A minibinder against an Apea-like HEPN domain

The starting design is a three-helix minibinder of 74 residues, set against a mostly helical surface of an Apea-like HEPN domain-containing protein from Actinoplanes italicus.

Target sequence: MPQSSFDKLRRAIREQMVPPEHQEWFTNVMAHANDFDLDRRLNDLVAELGSLASFLVGGDTAMWVKAVKKARNNLTHLDDNRQSFDGSDLYWLADSLFQVTRLCLLMRTGLAADRLPKIVKHIYGWSDIGKLERAVERIAGQPI

Starting design: DPRFDPERAREAFAAALEALDVLTDNDDDDDDDLEDLLRRVGDVLKEAGPFYYPDTPLSADQLLEIARRARRDQ

Predicted structure:
């Protein structure tokens, strides 16, 4: 479920059906549920890419998934004490996520699988996997 | 480089998450809506393109056209 649709549904249920004394509990439970869903979606996309994934997400898929989850959670906590991520680190993570999304979209259109390595090679020439891997390490290592 | 401005990078990452959410939203899982999926994800990619890929040879418009041609040839 998309985060924006999930948030709308969560708010509607909370306001209409959850007693005031349980609303904080409900919010916490639903936040954890949506984190699990993002983890699953990211791993599914990486699995769809197969051996091509490392050219887009780096050599450590689990760390990349963790970085995306942490960056998403950082966006949603406006008045938190959490540090903002460095702009270049966030840019390279965003670039990687766009490339994963874009390539999976092409696969769903029925593009022949033997074309994918050429497209990935072309993308790889414009991206910077070394900067991505360093960005992933910095973001994934940041305390929640 | 304006790409690395923290506000611009946060906007870009938010757009990337939106594209992911559009691609992976399988609530009704309707394959007949593939053109709508292509349009929705393509629109997010087009909006992000000027910020990420000023010189990239494979823009969001080119990607969408490739997908449309592949669909017609099937």
């Amino acid at each position: 479920m998309p985060q924006s649709s999930f948030d709308k549904l969560r708010r509607a249920i909370r306001e209409q059906m959850v007693p005031p004394e349980h609303q904080e509990w409900f919010t916490n439970v639903m936040a954890h549920a949506n984190d699990f869903d993002l983890d699953r979606r990211l791993n599914d996309l990486v699995a769809e890419l197969g051996s091509l994934a490392s050219f887009l997400v780096g050599g450590d898929t689990a760390m990349w998934v963790k970085a995306v989850k942490k960056a998403r959670n950082n966006l949603t906590h406006l008045d938190d004490n959490r540090q903002s991520f460095d702009g270049s680190d966030l840019y390279w993570l965003a670039d990687s996520l766009f490339q994963v999304t874009r390539l999976c979209l092409l696969m769903r259109t029925g593009l022949a699988a033997d074309r994918l390595p050429k497209i990935v090679k072309h993308i790889y020439g414009w991206s910077d996997i070394g900067k991505l891997e360093r960005a992933v390490e910095r973001i994934a290592g940041q305390p929640i | 480089d304006p790409r690395f401005d923290p506000e611009r990078a946060r906007e870009a990452f938010a757009a990337a998450l939106e594209a992911l959410d559009v691609l992976t939203d399988n609530d009704d899982d309707d394959d007949d809506d593939l053109e709508d999926l292509l349009r929705r994800v393509g629109d997010v990619l087009k909006e992000a393109g000027p910020f990420y890929y000023p010189d990239t040879p494979l823009s969001a418009d080119q990607l969408l056209e490739i997908a449309r041609r592949a669909r017609r040839d099937q």

The binder's first helix lays Phe13, Leu17, Leu20 and Leu23 along a largely nonpolar stretch of the target that includes Leu45, Leu75, Leu97 and Thr101. Its second and third helices cover the target's Phe98, Leu105, Leu106 and Thr109, while its opening loop rests on the target's Tyr91. All structures and binding effects described here are computed predictions, not measurements. Each mutant is a version of the binder, made from and compared with the incumbent, the best design so far.

The first mutant has methionine in place of Thr24, which touches the target's Arg41 and Leu45 and hydrogen-bonds to the arginine. Predicted affinity is essentially unchanged, and threonine stays. Methionine keeps the packing without the hydrogen bond, suggesting that this bond is dispensable.

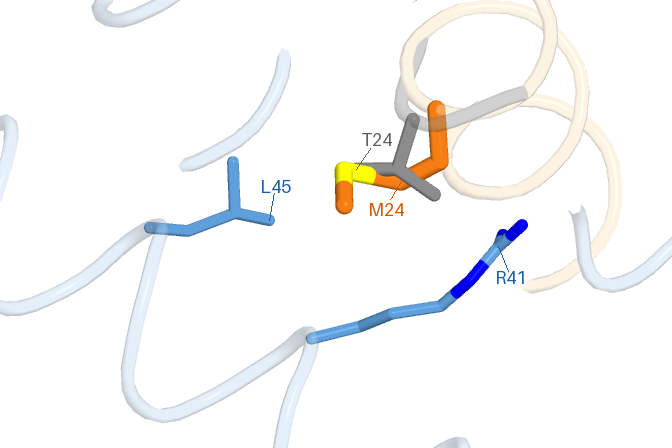
Methionine (orange) in place of Thr24 (gray), beside the target's Arg41 and Leu45 (blue). The close-ups each come from a single predicted structure, whose polar contacts are dashed; the text goes by what most predictions agree on, which may be fewer bonds.

Next come methionine in place of Leu17, glutamate in place of Leu23 and leucine in place of Gln74. Leu17 lies on the target's Arg72 and Leu97, Leu23 on its Leu45, Thr101, Leu105 and Arg108, and Gln74 hydrogen-bonds to its Gly110 backbone. The calculation disfavors this mutant. Met17 keeps the same partners, while Leu74 finds none. Glu23 forms salt bridges with the target's Arg41 and Arg108 but sits near its Glu48, and the binder's Asp21 loses its bridge to Arg41. Charge may suit this partly nonpolar site poorly, though no replacement is tested separately.

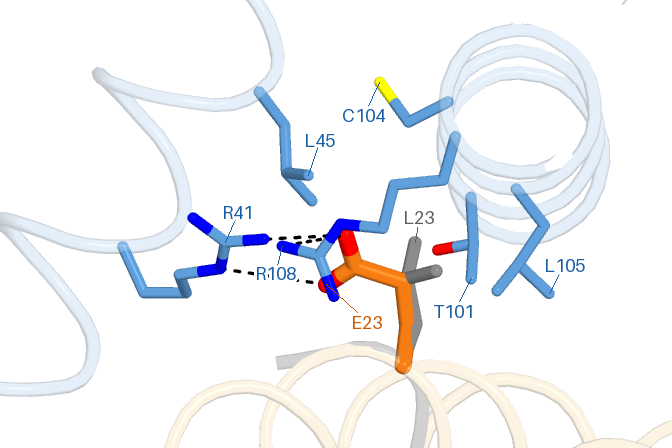
Glutamate in place of Leu23, among the target's Arg41, Leu45, Leu105 and Arg108.

Another mutant carries arginine in place of Pro6, which grazes the target's Gly87, and leucine in place of Phe13, which spreads across its Val68, Ala71, Arg72, Leu75, Leu90, Leu93 and Ala94. By the model it is about as likely to bind, and the incumbent stands. Leu13 reaches only Ala71, Leu75 and Ala94, while Arg6 hydrogen-bonds to the target's Phe85 backbone. Polar gains may offset the reduced packing.

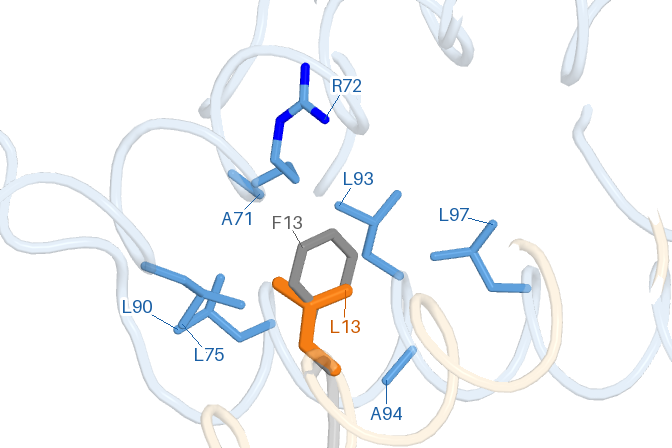
Leucine in place of Phe13, near the target's Ala71, Leu75 and Ala94.

Alanine in place of Val41, which rests on the target's Leu105, is paired with phenylalanine in place of Tyr53, which only brushes its Asp95 and Phe98. Predicted affinity increases, and both replacements pass into the new incumbent. Ala41 still meets Leu105, and Phe53 settles against the target's Tyr91, Ala94, Asp95 and Phe98. The binder's Thr56 also gains a hydrogen bond to the target's Gln99. Shedding the hydroxyl plausibly lets the ring sit closer, although the alanine may contribute.

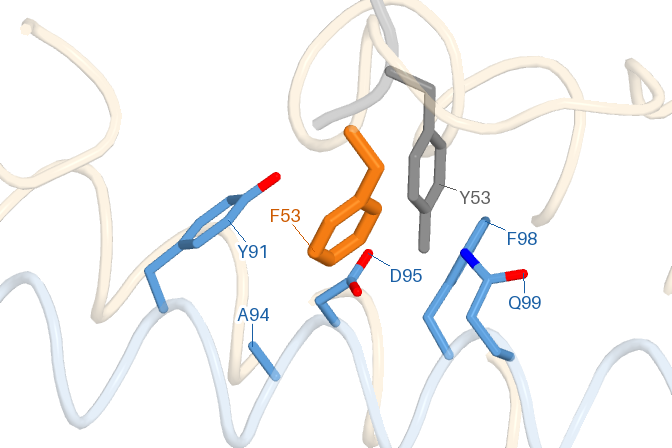
Phenylalanine in place of Tyr53, with the target's Tyr91, Ala94, Asp95 and Phe98.

The following mutant has valine in place of Ala19, a residue in only marginal contact with the target's Thr101. The calculation favors it, and Val19 is carried forward. Valine packs against both Thr101 and Phe98 of the target, so its extra methyl groups probably fill space that alanine leaves empty.

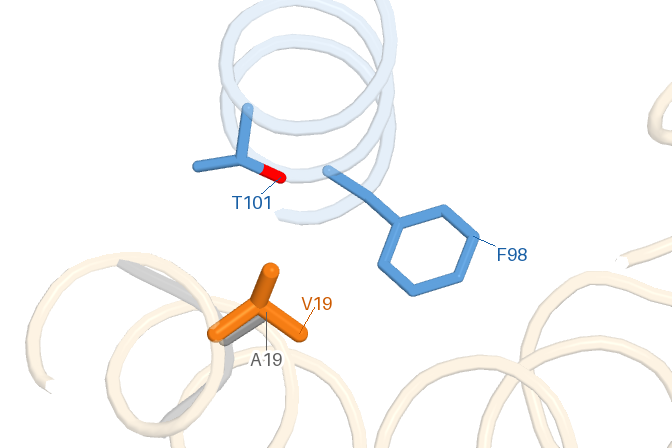
Valine in place of Ala19, beside the target's Phe98 and Thr101.

In the third helix, leucine goes in place of Ala67, which lies against the target's Thr109. This mutant is less likely to bind, by the model, and is set aside. Leucine adds contact with the target's Leu106, but the binder's Ala70, Arg71 and Gln74 lose their hold on the target's Thr109 and Leu111. The larger side chain seems to prop the helix end away.

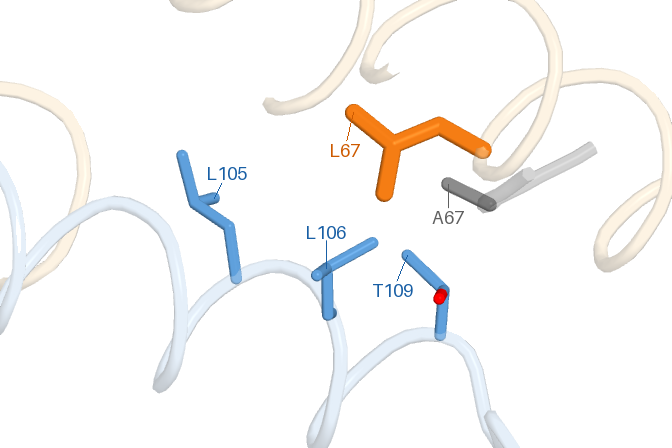
Leucine in place of Ala67, near the target's Leu105, Leu106 and Thr109.

The next mutant combines histidine in place of Glu7, proline in place of Ala41 and arginine in place of Ala67. Glu7 has no steady partner, and the alanines touch the target's Leu105 and Thr109, respectively. Predicted affinity decreases sharply, and the incumbent stays. The binder shifts on the target, with Pro41 now meeting Phe98, Arg67 remaining on Thr109 and His7 unengaged. Proline may distort the second helix, and arginine may crowd the third.

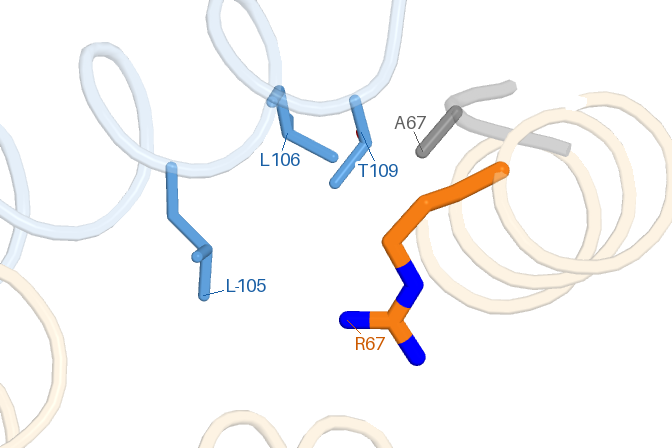
Arginine in place of Ala67, near the target's Leu105, Leu106 and Thr109.

Proline in place of Arg3, leucine in place of Phe13 and valine in place of Leu63 follow. Arg3 packs against and hydrogen-bonds to the target's Tyr91, Phe13 occupies the patch around its Ala71 and Ala94, and Leu63 touches its Arg102 and Leu106. The calculation strongly disfavors the combination, which is dropped. Pro3 makes no lasting contact, Leu13 covers less surface, and Val63 no longer reaches Arg102. Loosening several places at once probably accounts for the decline.

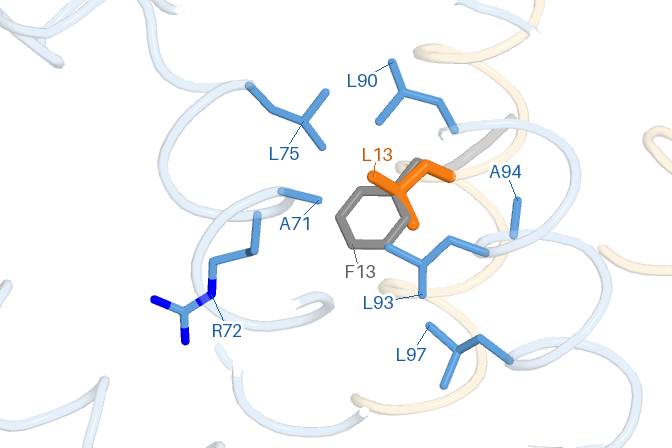
Leucine in place of Phe13, with the target's Ala71, Leu75, Leu90 and Ala94.

A further mutant has glutamine in place of Glu7, glycine in place of Pro57 and tyrosine in place of Arg71. Glu7 is free of the target, Pro57 packs on its Ile123 and Trp126 and makes a backbone hydrogen bond to its Arg102, and Arg71 touches its Thr109. Predicted affinity decreases, so none is kept. Gln7 remains free, Tyr71 hardly reaches Thr109, and Gly57 has only a backbone hydrogen bond to the target's His122. Losing proline's packing and rigidity is one plausible cause.

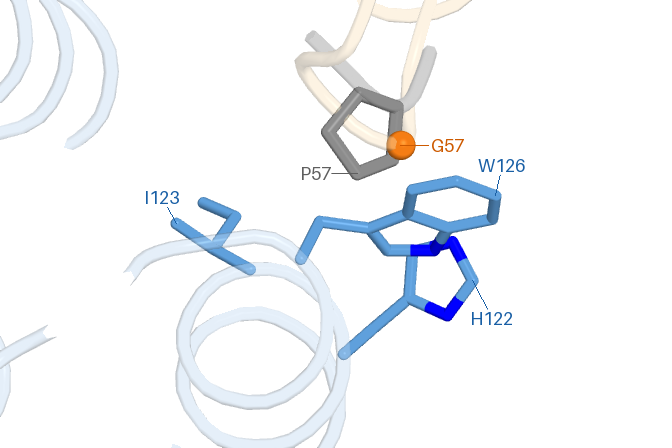
Glycine in place of Pro57, near the target's His122, Ile123 and Trp126.

Histidine then goes in place of Thr56, the hydrogen-bond partner of the target's Gln99. The model rates this mutant less likely to bind, and threonine remains. Histidine hydrogen-bonds to both Asp95 and Gln99 of the target and packs on the latter, so the contacts do not explain the result.

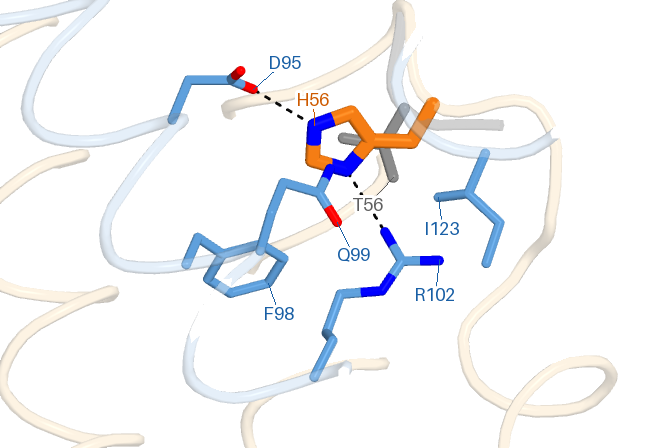
Histidine in place of Thr56, beside the target's Asp95, Gln99 and Arg102.

The next replacements are alanine in place of Phe4, isoleucine in place of Leu17 and arginine in place of Leu64. Phe4 rests on the target's Ser88, Tyr91 and Trp92, Leu17 on its Arg72 and Leu97, and Leu64 on no target residue. A large decrease in predicted affinity leaves the incumbent standing. Ile17 keeps its partners and Arg64 gains none, but Ala4 loses touch, and the binder's Arg3 gives up its hydrogen bond to Tyr91. The missing aromatic ring is the likeliest, though unproven, cause.

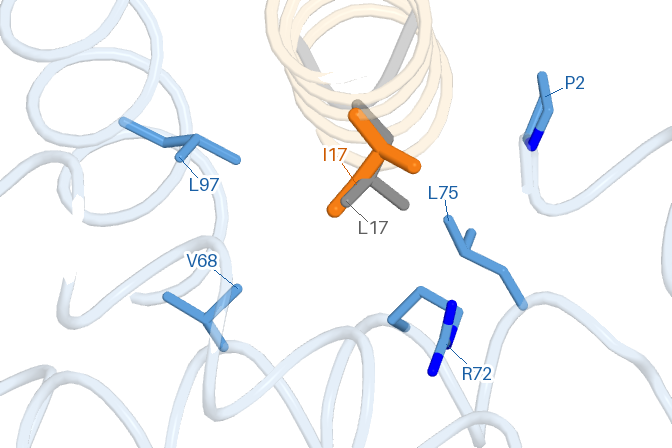
Isoleucine in place of Leu17, near the target's Val68, Arg72, Leu75 and Leu97.

Leucine in place of Asp5 alters a loop residue with no steady target contact. The calculation has no real preference, and aspartate stays. Leucine merely skims the target's Gly87, apparently too far out to matter.

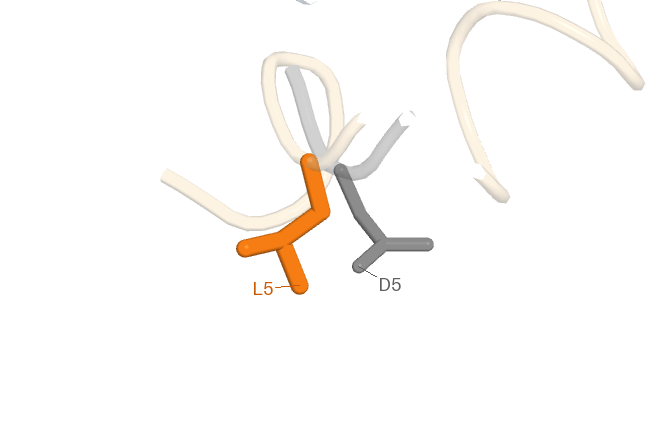
Leucine in place of Asp5, with no target residue close enough to be drawn.

Another mutant has phenylalanine in place of Ile66, which packs against the target's Leu106. It is disfavored by the calculation and is not retained. The ring scarcely touches Leu106, and the binder's Arg71 and Gln74 part from the target's Thr109. As at position 67, added bulk appears to unseat the helix end.

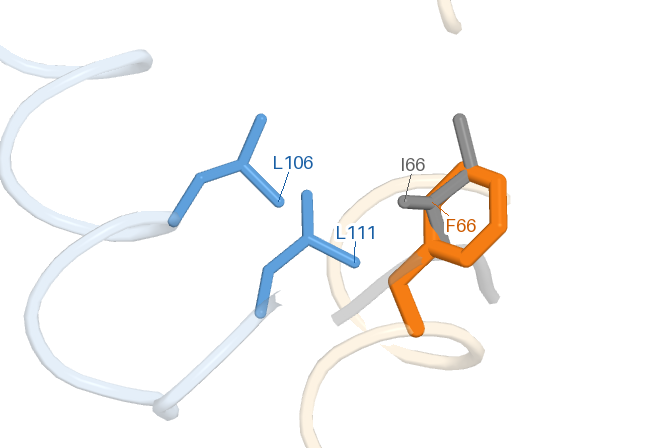
Phenylalanine in place of Ile66, beside the target's Leu106 and Leu111.

Phenylalanine in place of Leu23 comes with asparagine in place of Leu64. Leu23 lies among the target's Leu45, Thr101, Leu105 and Arg108, with a backbone hydrogen bond to the arginine, while Leu64 has no target partner. The mutant is much less likely to bind, by the model, and is discarded. Phe23 also reaches the target's Cys104 but loses the hydrogen bond, and the binder's Val19, Thr24 and Leu37 lose packing. The ring may be too large, or Asn64, also without a partner, may weaken the binder's own helix.

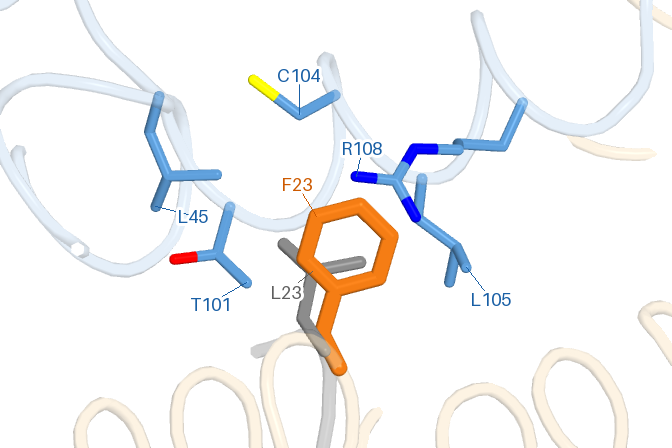
Phenylalanine in place of Leu23, among the target's Leu45, Thr101, Cys104, Leu105 and Arg108.

The following mutant has leucine in place of Phe13, methionine in place of Leu34 and lysine in place of Phe53. Phe13 covers the target's Ala71 patch, Leu34 grazes its Arg108 and Thr109, and Phe53 lies on its Tyr91, Ala94, Asp95 and Phe98. Predicted affinity decreases steeply, and the incumbent holds. Leu13 again covers less, Met34 packs on Arg108, and Lys53 finds no steady partner despite the nearby aspartate. This suggests that position 53 needs nonpolar packing more than charge.

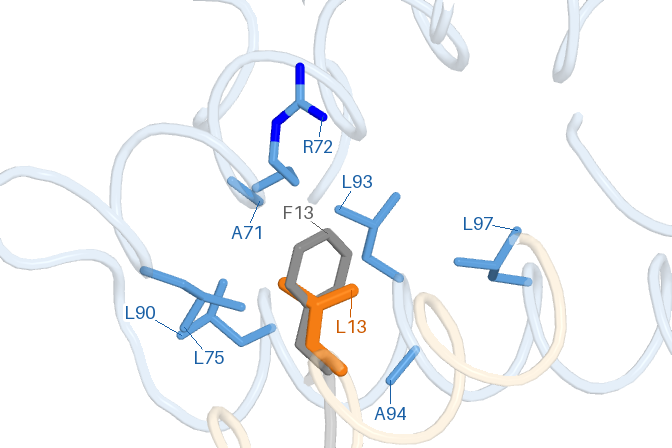
Leucine in place of Phe13, with the target's Ala71, Arg72, Leu75 and Ala94.

Isoleucine next goes in place of Ala12, which just reaches the target's Ala94. The calculation weighs heavily against it, so alanine stays. Ile12 packs on the target's Tyr91, while the binder's Ala9 and Phe53 lose contact with that ring. Isoleucine seems to displace its neighbors from a site already well covered.

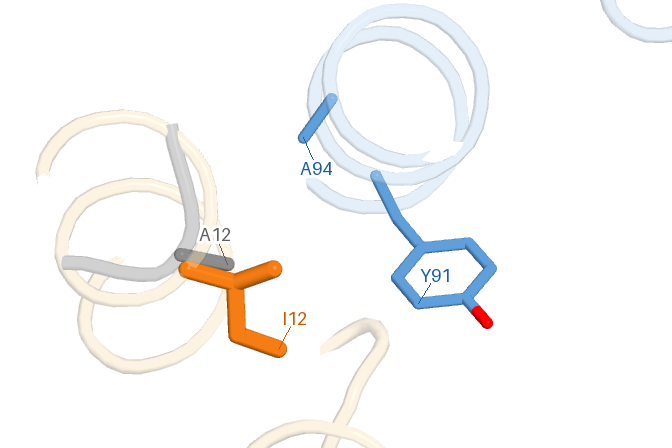
Isoleucine in place of Ala12, beside the target's Tyr91 and Ala94.

Serine in place of Asp1 is combined with arginine in place of Pro6 and leucine in place of Phe13. Asp1 has no steady partner, Pro6 skims the target's Gly87, and Phe13 spans its Ala71 patch. By the model this mutant is more likely to bind, and it becomes the incumbent. Ser1 stays free, Arg6 hydrogen-bonds to the target's Ser84, and Leu13 touches its Ala71, Leu75 and Ala94. The new bond may help, but the same changes at 6 and 13 were neutral earlier, so the gain may depend on Ser1 or the intervening replacements.

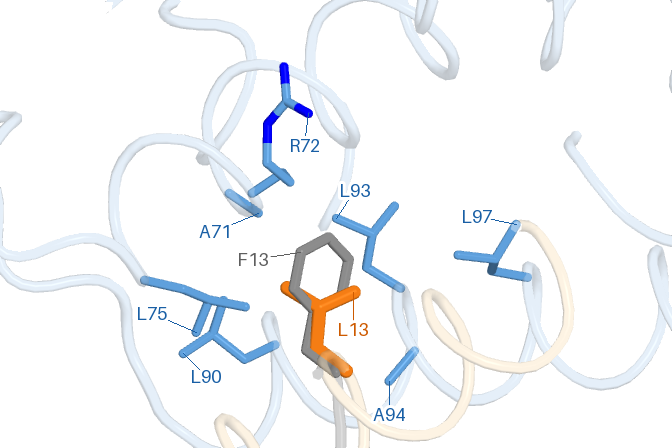
Leucine in place of Phe13, near the target's Ala71, Leu75, Ala94 and Leu97.

On this incumbent, histidine goes in place of Thr56, which still hydrogen-bonds to the target's Gln99. Predicted affinity decreases greatly, and threonine is kept. Histidine engages the target's Asp95, Gln99, Ile123 and Tyr124, but the binder's Pro57 loses its backbone bond to the target's Arg102, and Ile66 leaves the target's Leu106. The ring may fit this loop poorly, though those losses did not accompany the earlier histidine mutant.

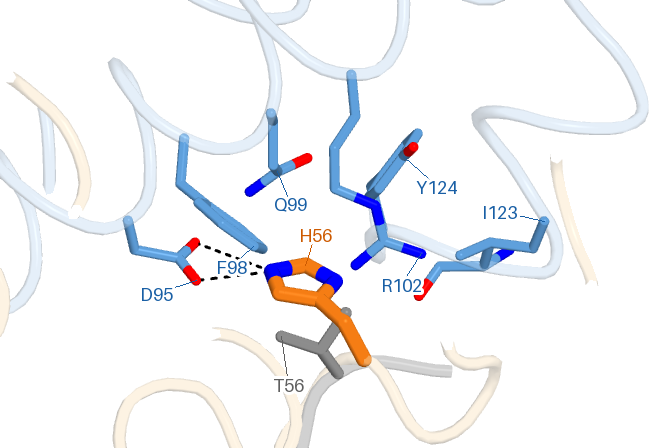
Histidine in place of Thr56, among the target's Asp95, Gln99, Ile123 and Tyr124.

The best design overall carries Ser1, Arg6, Leu13, Val19, Ala41 and Phe53. The calculation favors it strongly over the start and models its interface with confidence.

Final design: SPRFDRERAREALAAALEVLDVLTDNDDDDDDDLEDLLRRAGDVLKEAGPFYFPDTPLSADQLLEIARRARRDQ

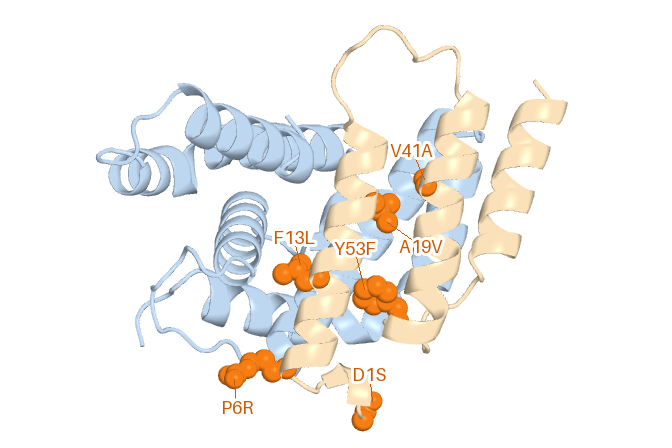
The final complex, with the target pale blue, the binder pale orange and the side chains that differ from the start as orange spheres.

The predictions favor a closely fitted, mostly nonpolar face on this target. Along the binder's first helix, that means leucines at 17, 20 and 23, valine at 19 against the target's Thr101, and a small alanine at 12. Leucine can serve at 13, although it was never tested alone. Around the target's Tyr91 and Phe98, the favored designs keep Arg3 and phenylalanines at 4 and 53. Across its Leu105, Leu106 and Thr109, they use modest aliphatic side chains: Ala41, Leu63, Ile66 and Ala67. Arg6, Thr56 and the backbone at Pro57 supply hydrogen bonds, while positions 5 and 24 tolerate the changes tried.

The calculation disfavors extra bulk at 12, 66 and 67, and histidine at 56. Less certainly, since these came with other replacements, it disfavors charge at 23 or 53, an aromatic ring at 23, proline at 41, and removal of the side chains at 3, 4 and 57. A larger residue is predicted to help where it fills a gap and leaves its neighbors seated.